The starting design is a 113-residue nanobody modelled against 2-dehydro-3-deoxygalactonokinase from Donghicola. It sits on a patch of strands and loops, making contact mainly through CDR1 and CDR2, with a small contribution from CDR3.

Target sequence: MTSSAKNSPWHGALIEGATATLWTFDAGRAMGPAQTETLPDNAIIAGDSSYTLAVPCPVIPDALPSSGPQRVLPTVTQAAPRDRLTWARVAAIGFQSLNPEWDGILCLPGHDTTYWVHLSAKEIVSFQGCATPQLARTLNASTTPETEAAEQTMSRPANLAAQIHTAQVSQNANALLGHLLGAEIAATRPYWLGQEVALIGTTPITEAYATILNAQHVPLIRADGTKMVEKGFQILNAL

Starting nanobody: DVQLVESGGGLVQPGGSLRLSCAASESLSRLIKVAWYRQGPGEQRELVAVIELFGGAEYADSVKGRFTISRDNAKNMVYLLMSNLRPEDTAVYYCNRNPDAPWGQGTQVTVSS

This is the structural model for those sequences.
């Protein structure tokens, strides 16, 4: 054996409060994610941080500020409605790098939050976070929605609280998810109406979004959320 | 490996103030969170306050409004500013990243008239 490793691994970390998720990149290969309480010195940190940048802003930054030995991707903020784009910015960077002329909408279902992001001219113009994934998990909803339940809530979003209870009494976890998604899809109509939407997710609820958006005849493309995060970190490392 | 060393304890009167320090042996910014714990005489060790990498803090109900945790990543320091001290705050204070990591010697705080 005469060859040796020439490059050190490098890392991307998503931080949310007291938890972090770490990817390791070695020789072009992404490994992880894994939970961590300790960061490598040369990690690229993203997620919810004290470094901020308000919309509108470039999707891909020119440079990253330092926090000690680590580099930090600023959290994108919006004043009205008040919101913070955390992990989804990394996925948006990955997507934008592979689709450099994209003008349209990203829908990024995550573990706790789904983000709807408007991209135009390589900028994040506006965005909206929705707590539907967190609500679905907390309420023990299914990952398969009833389309009829979603349509009912889309037409009358004010009925949501009663519809959730009826679904629980009926032990209908599919209707429960349908009602939750219907409320979100109604509220996010300004993002998806008349637009092409890229659906980028990593969790089973992502398929439920596809189901409801397809039922609304929204032009969808799909991208793998894990691959988009990995690509996003690779773009950030090259800066 | 980041080691954390406590200092700044002492004897204070009730109502007094004291600032504890926790010095990191290496870059503090490697630690996503650091916490202060305390153990009073004959008691189990309890969580006092937590500081996250970018400044988010949480406190035990017993110290809310009286204690302030902070961190200075550039100086590799974590602090606990204790105000309006009470005799029940008497304990050995420890800083640690989590309960499973090795504990330091701690620093004694004694509140008595």
């Amino acid at each position: 054996m005469t060859s040796s490793a020439k490059n050190s691994p490098w890392h991307g970390a998503l931080i949310e409060g007291a938890t972090a998720t770490l990817w390791t990149f070695d020789a072009g290969r992404a490994m992880g994610p894994a939970q961590t309480e300790t960061l490598p010195d040369n990690a690229i940190i993203a997620g919810d941080s004290s470094y901020t940048l308000a919309v509108p802003c470039p999707v891909i930054p020119d440079a990253l500020p330092s926090s000690g030995p680590q580099r930090v991707l600023p959290t994108v903020t919006q004043a009205a409605p008040r919101d913070r784009l955390t992990w989804a910015r990394v996925a948006a960077i990955g997507f934008q790098s592979l689709n450099p002329e994209w003008d349209g909408i990203l829908c990024l279902p995550g573990h706790d939050t789904t983000y709807w992001v408007h991209l135009s001219a390589k900028e994040i113009v506006s965005f909206q976070g929705c707590a539907t994934p967190q609500l679905a998990r907390t309420l023990n909803a299914s990952t398969t929605p009833e389309t009829e339940a979603a349509e009912q809530t889309m037409s009358r979003p004010a009925n949501l609280a009663a519809q959730i209870h009826t679904a629980q009494v009926s032990q209908n976890a599919n209707a429960l998810l349908g009602h939750l998604l219907g409320a979100e899809i109604a509220a996010t109509r300004p993002y998806w109406l008349g637009q092409e939407v890229a659906l980028i997710g990593t969790t089973p609820i992502t398929e439920a979004y596809a189901t409801i958006l397809n039922a609304q005849h929204v032009p969808l493309i799909r991208a793998d959320g894990t691959k988009m995060v990995e690509k996003g970190f690779q773009i950030l490392n090259a800066l | 490996d980041v080691q954390l060393v406590e200092s700044g304890g002492g004897l204070v009167q009730p109502g007094g103030s004291l600032r504890l320090s926790c010095a990191a042996s290496e870059s503090l910014s490697r630690l996503i969170k650091v916490a202060w714990y305390r153990q009073g005489p004959g008691e189990q060790r309890e969580l006092v306050a937590v500081i996250e990498l970018f400044g988010g803090a949480e406190y035990a109900d017993s110290v809310k409004g009286r204690f302030t945790i902070s961190r200075d990543n550039a100086k590799n320091m974590v602090y606990l500013l204790m105000s309006n001290l009470r005799p029940e705050d008497t304990a050995v204070y420890y800083c640690n990243r989590n309960p499973d990591a090795p504990w330091g010697q701690g620093t004694q705080v004694t509140v008595s008239s």

Residues are numbered sequentially along each chain, not by an antibody scheme. In CDR1, R30 and I32 form backbone-to-backbone hydrogen bonds with target L39 and E37, respectively. In CDR2, F54 rests among target I45, Y51 and V72, while N98 in CDR3 hydrogen-bonds to target E37. Every structure here, like every gain, loss or neutral effect, is a computational estimate rather than a measurement.

Step 1 is L31→I + E52→R. Binder L31 only grazes target E37 and T38, while E52 lies against target G17 and A18. The pair is predicted to be deleterious. R52 keeps that packing and adds a hydrogen bond to the G17 backbone, I31 still brushes E37, and binder R97 gains a salt bridge to E37. These contacts do not explain the decline.

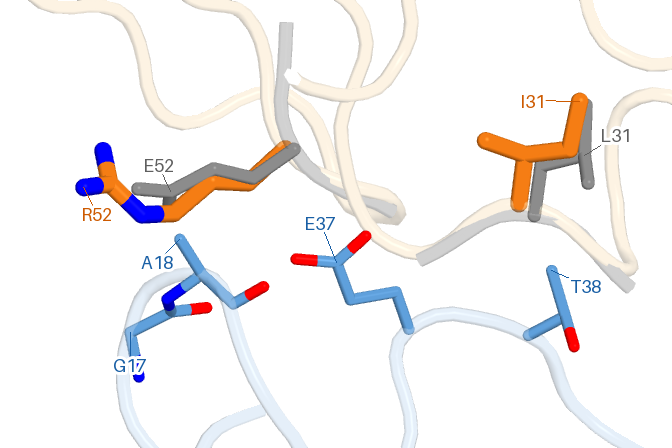
E52→R + L31→I near target G17, A18, E37 and T38, with old side chains in gray, new ones in orange and target residues in blue. Here and below, any dashes link polar atoms that lie close in one sampled model; a bond that most other predictions lack is treated as absent in the text.

Step 2 returns to the starting design with L53→W, replacing a leucine in light contact with target L39 and I45. Predicted affinity decreases. The tryptophan packs against target I15, L39, I45 and V72, but binder F54 trades target Y51 for other neighbours, and binder R30 loses a hydrogen bond to the L39 backbone. The large ring may gain its contacts by disturbing those around it.

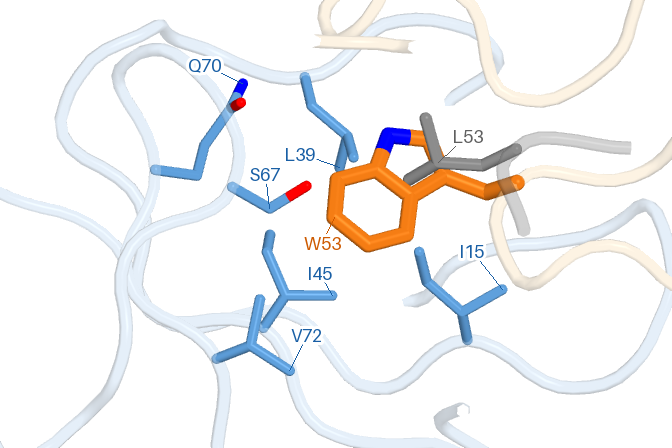
L53→W among target I15, L39, I45 and V72.

Step 3 tries L31→V + I32→W. Unlike the peripheral L31, binder I32 is closely surrounded, touching target A18, A20, T36, E37 and L39. The variant comes out far behind the starting design in the prediction. It cannot be placed reliably on the target, so its contacts are unknown. Tryptophan is plausibly too bulky for this spot, though the edits are not tested separately.

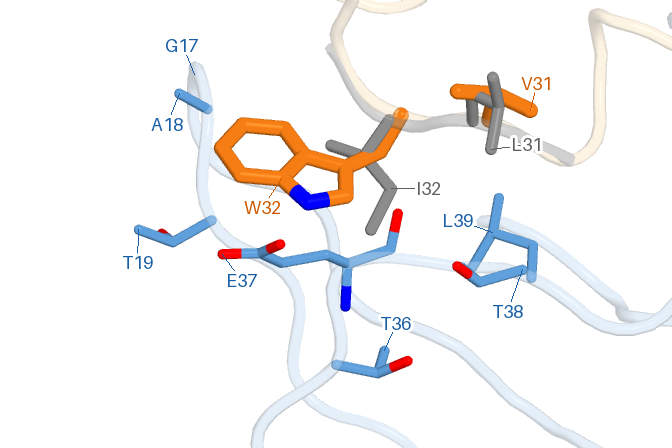
I32→W + L31→V laid onto the earlier design's pose, beside target A18, T36, E37 and L39.

Step 4 combines S29→R + E52→S + F54→W. Binder S29 hydrogen-bonds to target Q70, E52 meets target G17 and A18, and F54 nestles against target I45, S49, S50, Y51 and V72. The predicted effect is negative. R29 reaches target S67, G68 and Q70, but S52 keeps only A18 and W54 only S49. Lost hydrophobic packing at position 54 is a likely contributor.

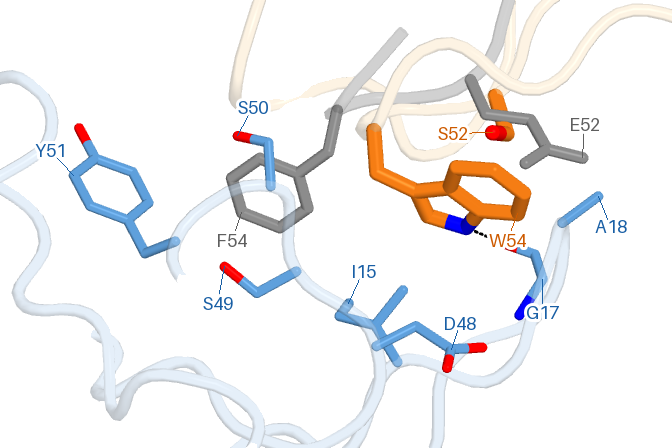
F54→W + E52→S with target G17, A18, S49, S50 and Y51.

In step 5, I32→F + E52→L + F54→L changes the binder residues lying over target A18 and the ring facing target I45 and Y51. This design falls behind in the prediction and has no dependable binding pose. All the new side chains are hydrophobic, which suggests that greasiness cannot substitute for the appropriate shape.

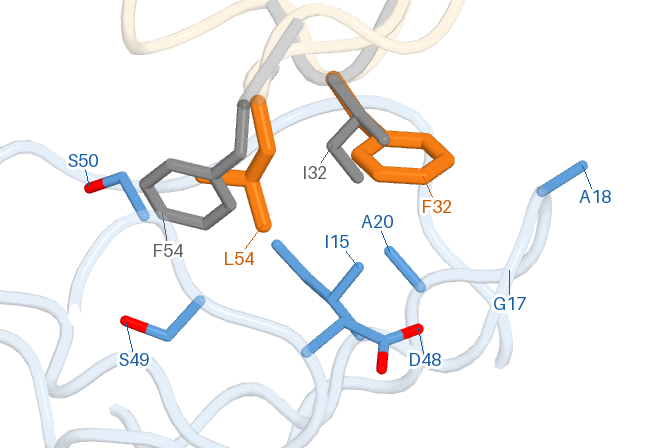
I32→F + F54→L near target A18, A20, S49 and S50.

Step 6 tests F54→M alone, replacing the ring that spans target I45, V72 and the S49 to Y51 stretch. Predicted affinity decreases sharply, and the binder's placement becomes uncertain. Here the loss belongs to a single position. Flexible methionine probably cannot reproduce the flat, rigid packing surface of phenylalanine. The starting design remains the running best.

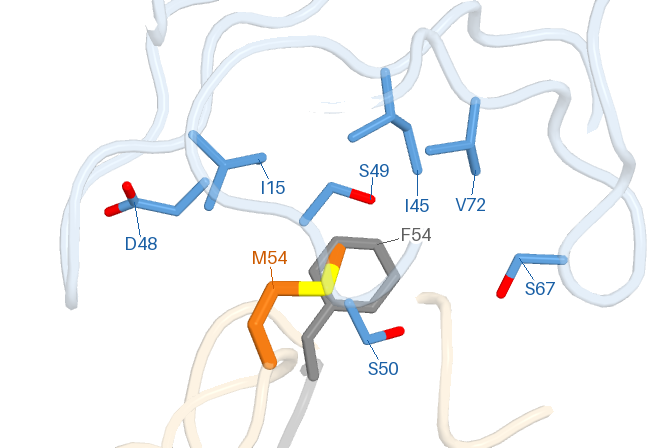
F54→M beside target I45, S49, S50 and V72.

Step 7 is S29→N + I32→V, changing the serine bonded to target Q70 and the isoleucine packed between target A18 and L39. The pair is predicted to be beneficial and becomes the running best. N29 hydrogen-bonds to target S67, leans on P69 and bonds to Q70 through its own backbone. V32 keeps the backbone pairing with target E37 and touches A18, T19 and L39, although binder R30 gives up a hydrogen bond to L39. Valine may fit more comfortably while asparagine engages more of the loop, but either could account for the gain.

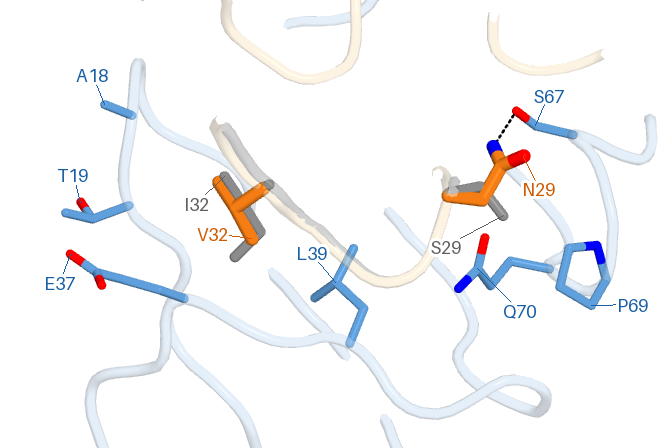
I32→V + S29→N with target A18, T19, E37, L39, S67, P69 and Q70.

Step 8 adds R30→D + F54→W + N98→D to that design. Binder R30 forms a salt bridge with target D41, F54 covers the patch around target I45, and N98 hydrogen-bonds to target E37. The predicted effect is strongly negative, with no trustworthy pose to inspect. In the earlier arrangement, each new aspartate would face an acidic residue, so repulsion is a reasonable suspect, alongside the larger ring at 54.

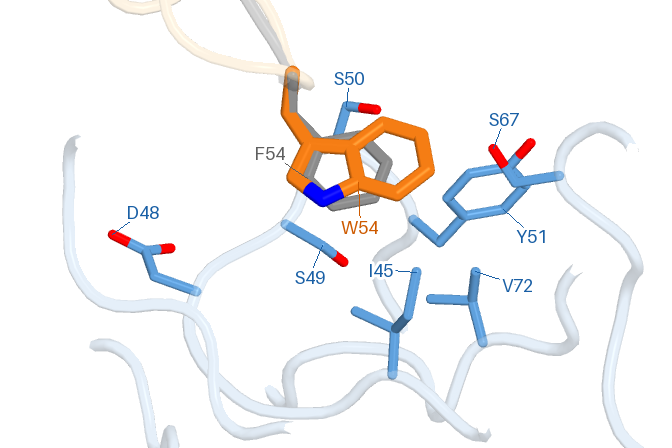
F54→W laid onto the earlier design's pose, among target I45, S49, Y51 and V72.

Step 9 rewrites part of CDR1 with N29→L + R30→H + L31→R. N29 engages the target's S67 to Q70 loop, R30 holds target L39 and D41, and L31 skims target E37 and T38. The combination is predicted to be highly deleterious, and no clear binding arrangement emerges. Leucine cannot make side-chain hydrogen bonds, and histidine is shorter than arginine and mostly uncharged, so polar contacts are probably lost.

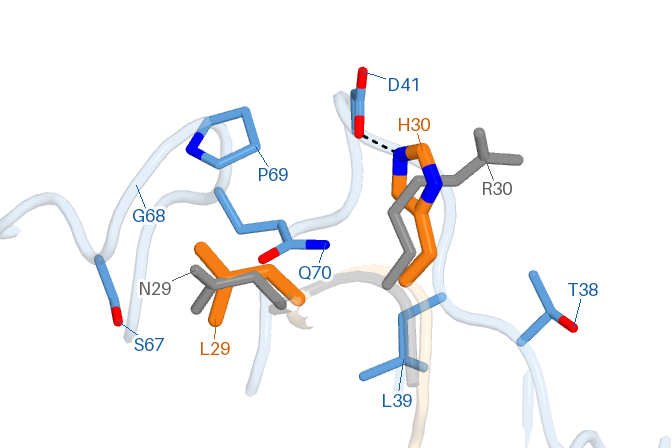
R30→H + N29→L near target L39, D41, S67, P69 and Q70.

Step 10 makes the single edit L53→R, at the leucine that only just reaches target L39 and I45. Predicted affinity increases, and the edit joins the running best. R53 packs against target I15 and L39 and hydrogen-bonds to Q70 and to both the side chain and backbone of S67, while binder N29 releases S67. Arginine seems to suit a site that is partly hydrophobic and partly polar: its stem packs while its tip bonds to the loop, a combination that neither leucine nor tryptophan achieves here.

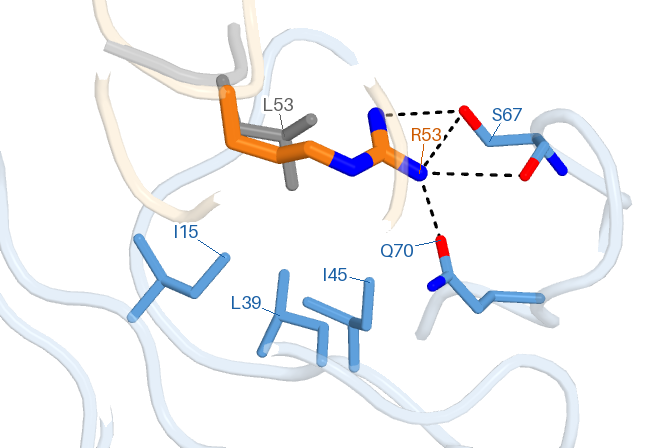
L53→R among target I15, L39, I45, S67 and Q70.

Step 11 is R53→L + F54→T + R97→N. It replaces the arginine bonded to target S67 and Q70, the ring against target Y51, and a CDR3 arginine in faint contact with target E37 and T38. The result lands far behind the running best in the prediction, with its pose unresolved. Giving up the loop hydrogen bonds and the aromatic packing together is a likely cause, consistent with steps 6 and 10.

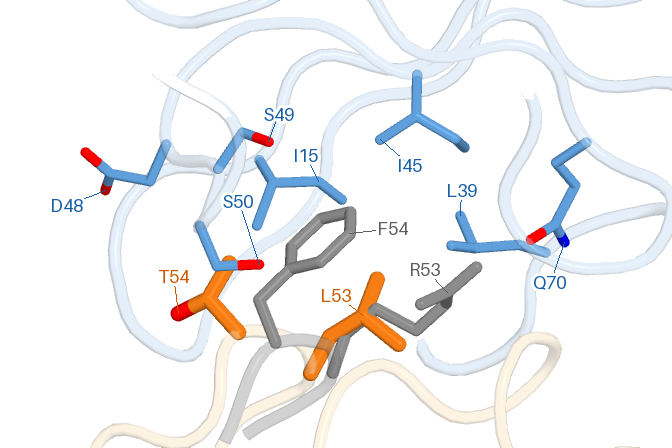
F54→T + R53→L beside target I15, L39, I45, S49 and Q70.

Step 12 tries A57→T + D100→K, at binder positions with no consistent target contact. The pair is predicted to be neutral and is not carried forward. Neither new side chain settles against the target, which fits the lack of change.

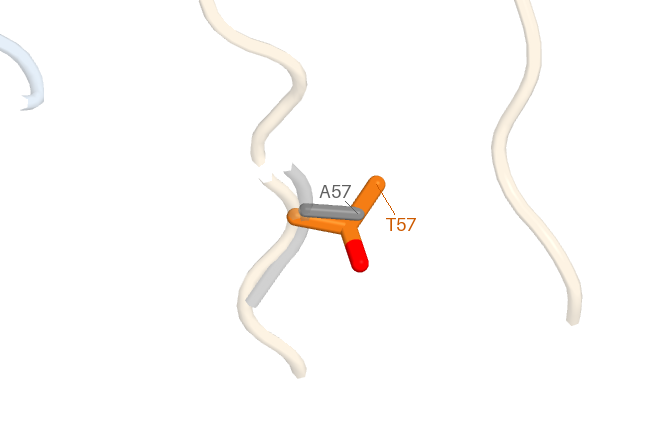
A57→T, with no target residue close enough to be drawn.

Step 13 combines E58→T + N98→A + D100→K. In the running best, binder N98 rests against target E37, while E58 and D100 have no lasting contact. The variant comes out ahead in the prediction, and all three edits are kept. K100 forms a salt bridge with E37, binder A98 and R97 pack against the same glutamate, and T58 stays off the interface. Better charge matching probably helps. Yet D100→K makes no such bridge in step 12, so it may depend on its companions, perhaps on the room left by the smaller A98.

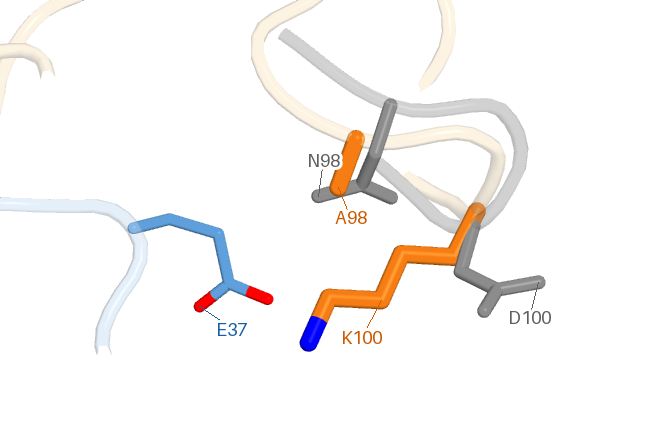
N98→A + D100→K next to target E37.

Step 14 is N29→D + R30→V + K33→Y. Binder N29 contacts target P69 and Q70, R30 pairs with target L39 and D41, and K33 lightly meets target A18. Predicted affinity decreases steeply, so the running best stands. D29 and V30 preserve the backbone hydrogen bonds and Y33 packs against A18, but the D41 salt bridge disappears, as does the packing of binder V32 on target T36 and of binder R97 on target E37. Losing that bridge while making CDR1 more negative probably works against the binder near these acidic residues.

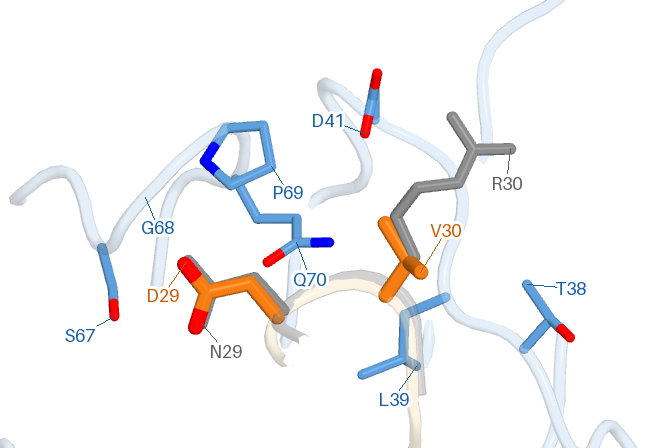
N29→D + R30→V near target L39, D41, P69 and Q70.

The overall best is the design from step 13, carrying S29→N + I32→V + L53→R + E58→T + N98→A + D100→K. It comes out far ahead of the start in the prediction, and its interface is modelled with confidence.

Final nanobody: DVQLVESGGGLVQPGGSLRLSCAASESLNRLVKVAWYRQGPGEQRELVAVIERFGGATYADSVKGRFTISRDNAKNMVYLLMSNLRPEDTAVYYCNRAPKAPWGQGTQVTVSS

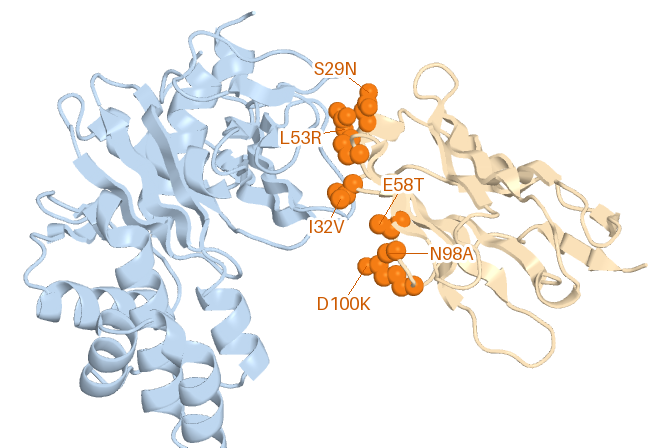
The whole final complex, with the target in pale blue, the binder in pale orange and side chains that differ from the start as orange spheres.

Against this target, the predictions favor a CDR1 that pairs its backbone with target E37 and L39, with a compact, branched side chain such as valine at binder position 32 and asparagine at 29 beside target P69 and Q70. In CDR2, they favor arginine at 53, linking hydrophobic packing to hydrogen bonds with target S67 and Q70, and phenylalanine at 54, against target I45, Y51 and V72. These CDR2 preferences are the best supported, because single edits test them.

The predictions also favor positive charge facing the target's acids: binder R30 opposite D41, and binder K100, with a small residue at 98, opposite E37. They disfavor tryptophan at 53 and every variant tried that replaces F54. On the weaker evidence of combined edits, they also argue against aromatic bulk at 32, removing R30, and placing acidic side chains near target E37 or D41.